Designing a minibinder against pyridoxamine 5'-phosphate oxidase

The target is pyridoxamine 5'-phosphate oxidase from Bacteroidota.

Target sequence: METKQQTNKQLEKVSDLIEDIRIAMLTTVDEQGNLVSRPMAALQVDEDGTIWFFTKRTSPKVDQIENNQHKVNVSFADVSDASYVSVSGTAQELDDRAKVDELWNPQAKAWFPKGKDDPELILLKVHIDMAEYWNSSDSTMVRLFQQATAAITGNPPKMGENEKVYN

Starting binder: GKLSEEELAALRAKKLQEIHQEFEAKARKAFIEAWDKSKEIIEEYEKKDKTKETEKEYDEKMAKLGKAFDEKFDGLEAEYFKKAAAVN

Computed backbone of the complex, before any changes:
Amino acid sequence: METKQQTNKQLEKVSDLIEDIRIAMLTTVDEQGNLVSRPMAALQVDEDGTIWFFTKRTSPKVDQIENNQHKVNVSFADVSDASYVSVSGTAQELDDRAKVDELWNPQAKAWFPKGKDDPELILLKVHIDMAEYWNSSDSTMVRLFQQATAAITGNPPKMGENEKVYN
Amino acid sequence: GKLSEEELAALRAKKLQEIHQEFEAKARKAFIEAWDKSKEIIEEYEKKDKTKETEKEYDEKMAKLGKAFDEKFDGLEAEYFKKAAAVN
Repeated sequence: METKQQTNKQLEKVSDLIEDIRIAMLTTVDEQGNLVSRPMAALQVDEDGTIWFFTKRTSPKVDQIENNQHKVNVSFADVSDASYVSVSGTAQELDDRAKVDELWNPQAKAWFPKGKDDPELILLKVHIDMAEYWNSSDSTMVRLFQQATAAITGNPPKMGENEKVYN
Repeated sequence: GKLSEEELAALRAKKLQEIHQEFEAKARKAFIEAWDKSKEIIEEYEKKDKTKETEKEYDEKMAKLGKAFDEKFDGLEAEYFKKAAAVN
């Protein structure tokens, strides 16, 4: 009961940080094992830990995601606020016109000039499997796991150094 | 050899990581700049009467911004892959 409440609080914190920072680098692995990264803007984080992005249907990352068990890293960094999130996630492309209409915003026009009906426009949803975040208010890093077999708890080192999970 | 195979692999991995980190920093910065410029374009458009002419101007400014970012990103990515390929 208390662990579930702490996990829900941590997920709310991660979601708030992601929506505040918004700009991410999404990293995939290609067939040769190279890291391939591109910037993307997070549109929304659902209560279940799903991050939504717009992407292009023909992007090379489609094959990279499918060929690597849908595993991605998504990193958010706002140096001025000392706010950081690193997400290990599972990504899936989704062509859902109703969801596109819901998430459409004026800034997307820069990358989708034909508007929300652009044939290249689809969604990428990323489920947060694990997240590490730095809370600038107390200089701590917290690690969040969303898989059923792990309780997610964390009090990172006060100096912002990582790895250990404290309860 | 002078360095073990393990030591050489570790040096290559470290160099590849540094090359990738430099690329990410530049790409992130370029995208943030484009994102901030898009906000300015939206704010300017919001102050205008909404006509076919002002909508077309908005569309053209946004399209130019997106294209400029894409061209910059393609250049950064090409530089990254060239540097990464030279590590051996």

All structures and outcomes here are computational predictions, not measurements.

1. The first variant has lysine in place of the binder's Leu16 and valine in place of Ala84, neither of which keeps contact with the target. It is predicted to outperform the starting binder and becomes the working design. Val84 grazes target Asn34, and binder Phe81 now meets target Val36, which may explain the gain.

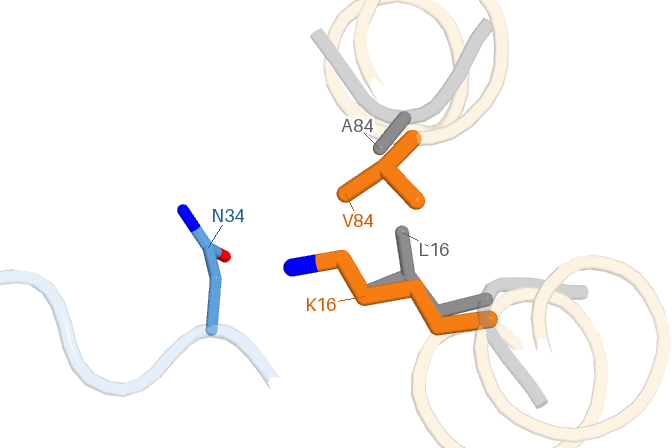
Lysine in place of Leu16 and valine in place of Ala84 near target Asn34, with old side chains gray, new ones orange and target residues blue. Dashes in these pictures mark polar contacts in a single prediction; the text goes by what most predictions agree on, which may be fewer bonds.

2. Isoleucine replaces Phe23, which rests on target Ser37, and asparagine replaces Ser38, which hydrogen-bonds to target Gln107. Against the working design, the pair sharply lowers predicted affinity. Asn38 bonds to the Gln107 backbone, but Ile23 loses touch with the target and the binder shifts. Either substitution could be unseating it.

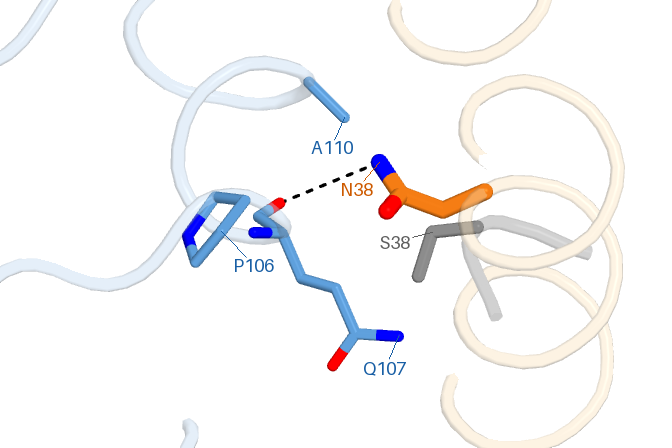
Asparagine in place of Ser38, with target Pro106, Gln107 and Ala110.

3. Phenylalanine goes in place of His20, which touches target Leu35 and hydrogen-bonds to Ser37, and leucine in place of Ile42, which contacts target Pro106 and Gln107. Modelled binding improves, and both substitutions join the working design. Phe20 covers the target's Thr27, Leu35 and Ser37, while Leu42 keeps only Gln107. Broader nonpolar contact plausibly outweighs the lost hydrogen bond, though neither change is tested alone.

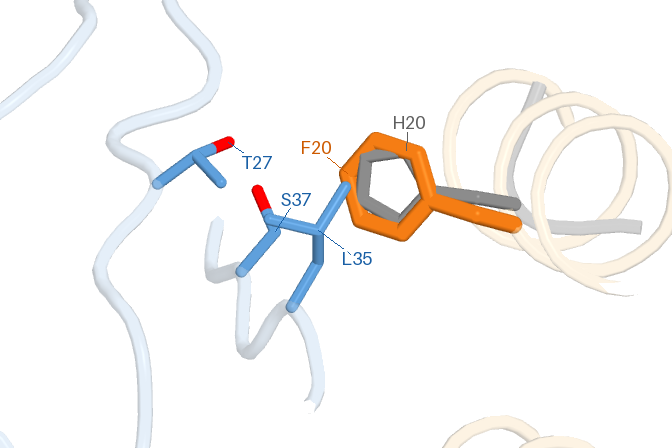
Phenylalanine in place of His20, with target Thr27, Leu35 and Ser37.

4. Glutamate replaces Asp59, the salt-bridge partner of target Lys109, and proline replaces Phe73, which lies against target Arg38 and Pro39. Binding is expected to fall far below that of the working design. Glu59 preserves the bridge, whereas Pro73 makes no lasting contact. Proline is the likelier cause, since it removes an aromatic ring and tends to disrupt helices.

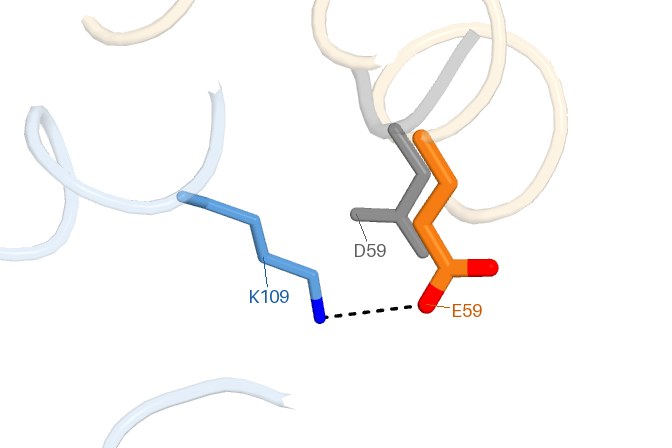
Glutamate in place of Asp59, with target Lys109.

5. This variant has alanine in place of Trp35, which spans the target's Arg22, Ile23, Ala41, Gln107 and Trp111, and tyrosine in place of Phe81, which touches target Val36. It underperforms the working design in the prediction. Ala35 retains only a backbone hydrogen bond to Gln107, and Tyr81 just brushes target Asp30 and Val36. Losing the broad indole surface probably accounts for much of the drop.

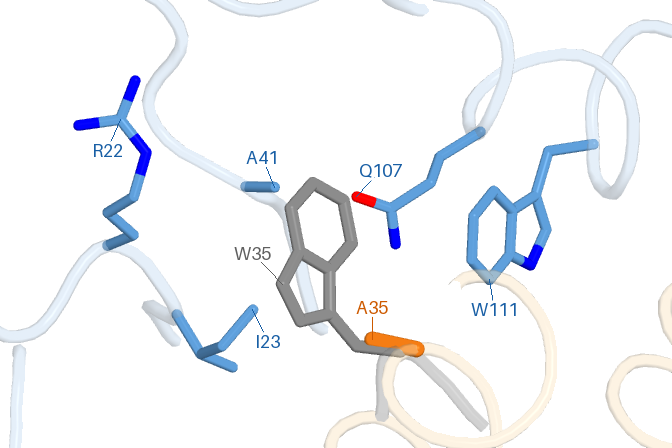
Alanine in place of Trp35, with target Arg22, Ile23, Ala41, Gln107 and Trp111.

6. Lysine replaces Glu24, which touches target Met25 and hydrogen-bonds to Ser75. Isoleucine replaces Phe31, which sits among the target's Ile23, Pro39, Met40 and Trp111. Together they greatly reduce computed affinity. Lys24 keeps both partners and Ile31 loses only Met40, so the contacts hardly explain it. The charge reversal or isoleucine's branched shape may be responsible.

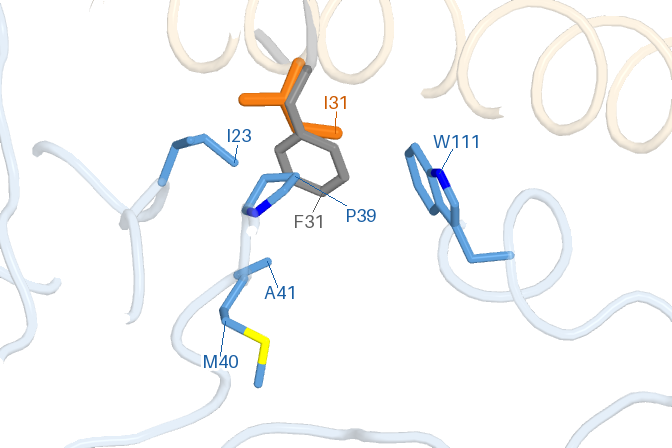
Isoleucine in place of Phe31, with target Ile23, Pro39, Met40, Ala41 and Trp111.

7. Leucine goes in place of Lys39, which skims target Gln107, and isoleucine in place of Tyr58, which hydrogen-bonds to the backbone of target Pro106. Predicted binding is essentially unaffected, so the working design stays. Leu39 settles against Gln107, while Ile58 falls out of contact. The tyrosine's bond seems dispensable, unless the leucine compensates.

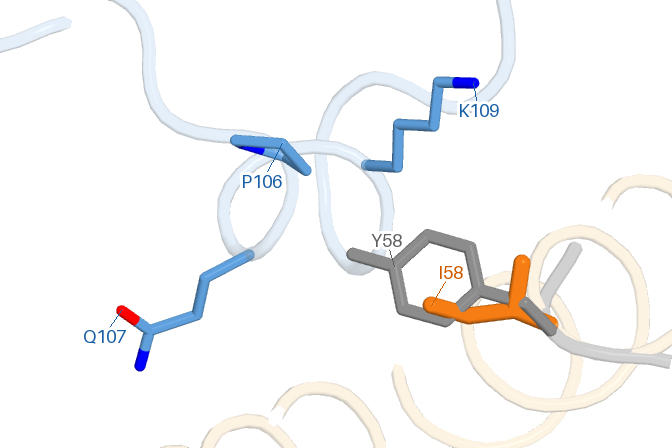
Isoleucine in place of Tyr58, with target Pro106, Gln107 and Lys109.

8. Methionine replaces Phe31 in its hydrophobic patch, and glutamate again replaces Asp59 opposite target Lys109. Binding is expected to stay level, and neither is kept. Glu59 holds the salt bridge, and Met31 reaches the target's Ile23, Pro39 and Trp111. It misses Met40 just as isoleucine does, so that loss is unlikely to explain variant 6. Flexible methionine may simply fit the patch better than isoleucine.

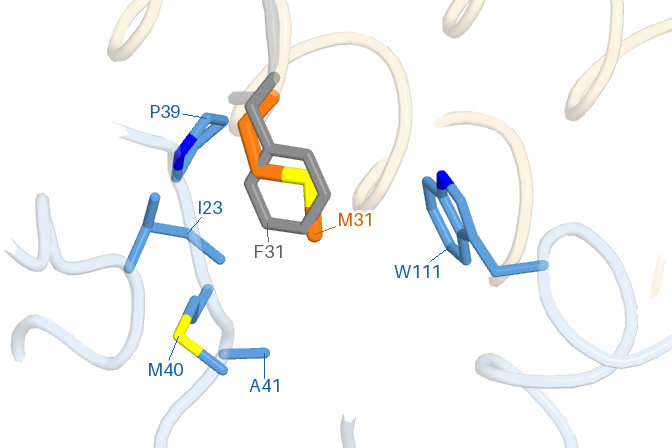
Methionine in place of Phe31, with target Ile23, Pro39, Met40, Ala41 and Trp111.

9. Leucine returns in place of Lys16, which lightly touches target Asn34, and valine replaces Leu42, beside target Gln107. The modelled binder matches the working design, which is retained. Leu16 is out of contact, and Val42 meets target Pro106 and Gln107. Position 42 appears tolerant, and the result hints that Lys16 contributes little to the gain in variant 1.

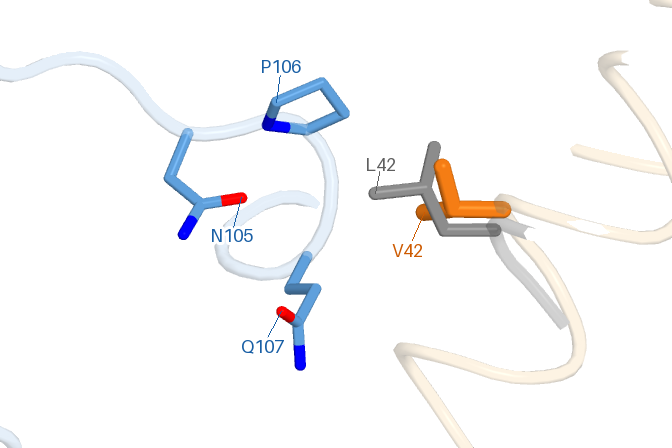
Valine in place of Leu42, with target Asn105, Pro106 and Gln107.

10. Methionine replaces Phe20, the ring over target Thr27, Leu35 and Ser37. Phenylalanine replaces Arg28, which lies along target Met25 and Ala77 and hydrogen-bonds to Ser75 at both side chain and backbone. Predicted affinity drops steeply. Met20 only grazes target Leu35 and Val36, and Phe28 touches target Ile23 and Met25 but cannot supply arginine's hydrogen bonds. Binder Glu24 also releases Ser75, so both packing and polar anchoring seem to suffer.

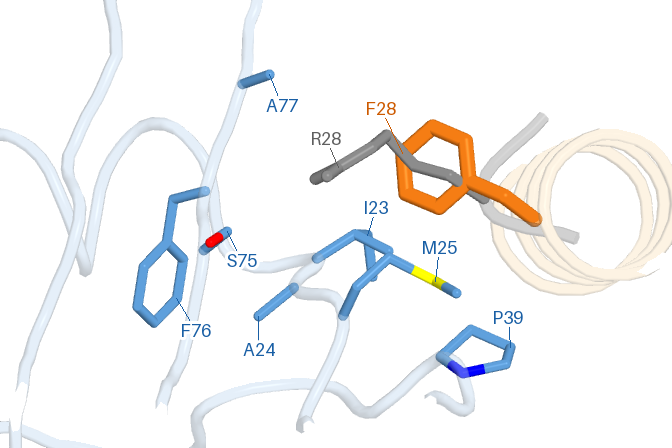
Phenylalanine in place of Arg28, with target Ile23, Met25, Pro39, Ser75 and Ala77 among the residues drawn.

11. Valine replaces Leu42 next to target Gln107, and phenylalanine replaces Tyr58, whose hydroxyl bonds to the target's Pro106 backbone. Computed binding is about unchanged, and the working design stands. Val42 touches Pro106 and Gln107, and Phe58 leans on Pro106 and target Lys109. As in variant 7, that hydrogen bond looks optional.

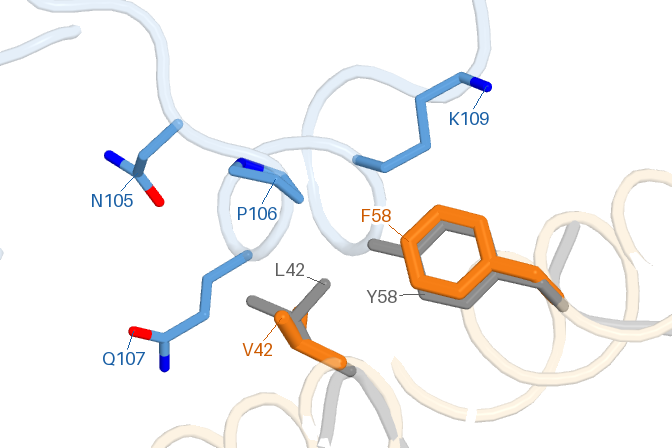
Valine in place of Leu42 and phenylalanine in place of Tyr58, with target Asn105, Pro106, Gln107 and Lys109.

12. Valine goes in place of Ala27, which sits against target Met25, and methionine in place of Tyr80, which contacts target Leu35 and hydrogen-bonds to its backbone. Binding is expected to decrease greatly. Val27 meets target Pro39 instead, Met80 disengages, and binder Phe20 loses its packing partners. Crowding at position 27, loss of the tyrosine anchor, or both could be loosening this end of the interface.

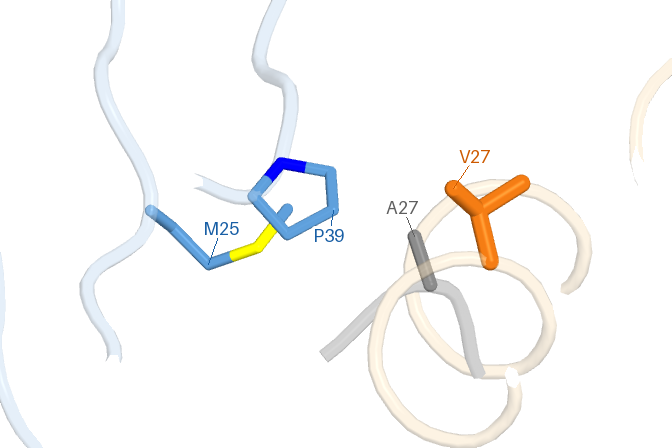
Valine in place of Ala27, with target Met25 and Pro39.

13. Valine replaces Glu18 and glutamine replaces Lys67, both binder residues without a stable target contact. The variant is predicted to match the working design and is not adopted. Neither new side chain engages the target, which presumably explains the indifference.

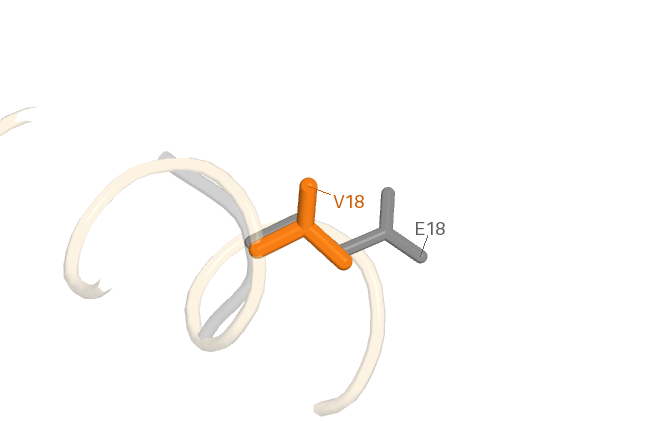
Valine in place of Glu18, with no target residue close enough to draw.

14. Leucine replaces Ala27, next to target Met25, and glutamate replaces Asp59, paired with target Lys109. The combination lowers predicted affinity. Glu59 keeps its bridge, and Leu27 touches both Met25 and target Pro39, but binder Phe73 loses Pro39 and binder Trp35 loses target Arg22. Since Glu59 is tolerated in variant 8, the suspect is bulk at position 27 displacing its neighbours.

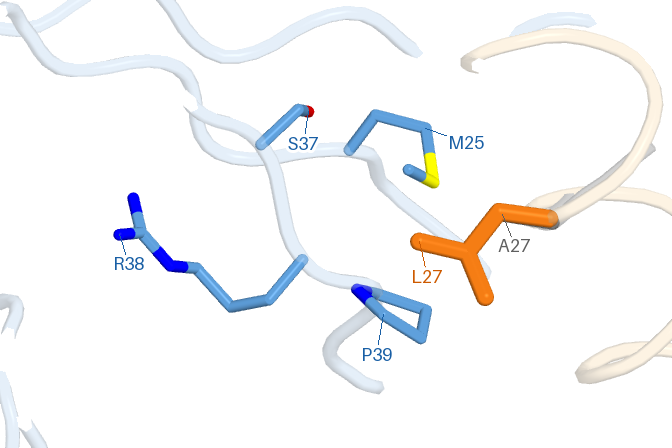
Leucine in place of Ala27, with target Met25, Ser37, Arg38 and Pro39.

15. Valine replaces Arg28, the hydrogen-bond donor to target Ser75, and glutamate replaces Trp35, which stretches from target Arg22 to Trp111. Modelled binding suffers badly. Val28 touches only target Met25, and Glu35 keeps the backbone bond to target Gln107 and gains a salt bridge to Arg22. One new ion pair apparently cannot repay the loss of arginine's bonds and tryptophan's packing.

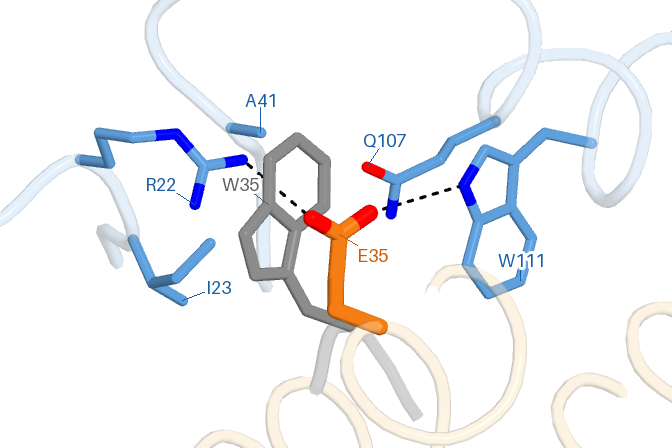
Glutamate in place of Trp35, with target Arg22, Ile23, Ala41, Gln107 and Trp111.

The best design overall is variant 3, carrying Lys16, Phe20, Leu42 and Val84. It is predicted to bind far better than the starting binder, with a confidently modelled interface.

Final binder: GKLSEEELAALRAKKKQEIFQEFEAKARKAFIEAWDKSKEILEEYEKKDKTKETEKEYDEKMAKLGKAFDEKFDGLEAEYFKKVAAVN

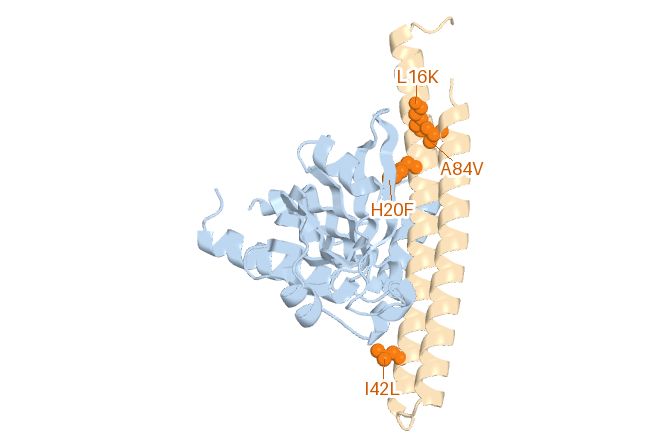
The final complex, with the target pale blue, the binder pale orange and the side chains that differ from the start as orange spheres.

Because the substitutions come in pairs, advice on any one position is an inference. The predictions favor broad hydrophobic coverage from the binder's first helix: Phe20 over target Thr27, Leu35 and Ser37, with Phe23 alongside, phenylalanine or methionine at 31 against target Ile23, Pro39 and Trp111, and Trp35 beside it. From the second helix, they favor Phe73 on target Arg38 and Pro39, and Tyr80 on target Leu35.

The favored polar contacts are binder Arg28 and Glu24 to target Ser75, and binder Ser38 to target Gln107. Either acidic residue at 59 pairs with target Lys109. Binder position 42 accepts leucine or valine, and 58 does not seem to need its hydroxyl.

The predictions argue against enlarging Ala27, putting proline at 73, stripping Arg28 of its hydrogen bonds, or trading the interface aromatics at 23, 35 and 80 for smaller side chains.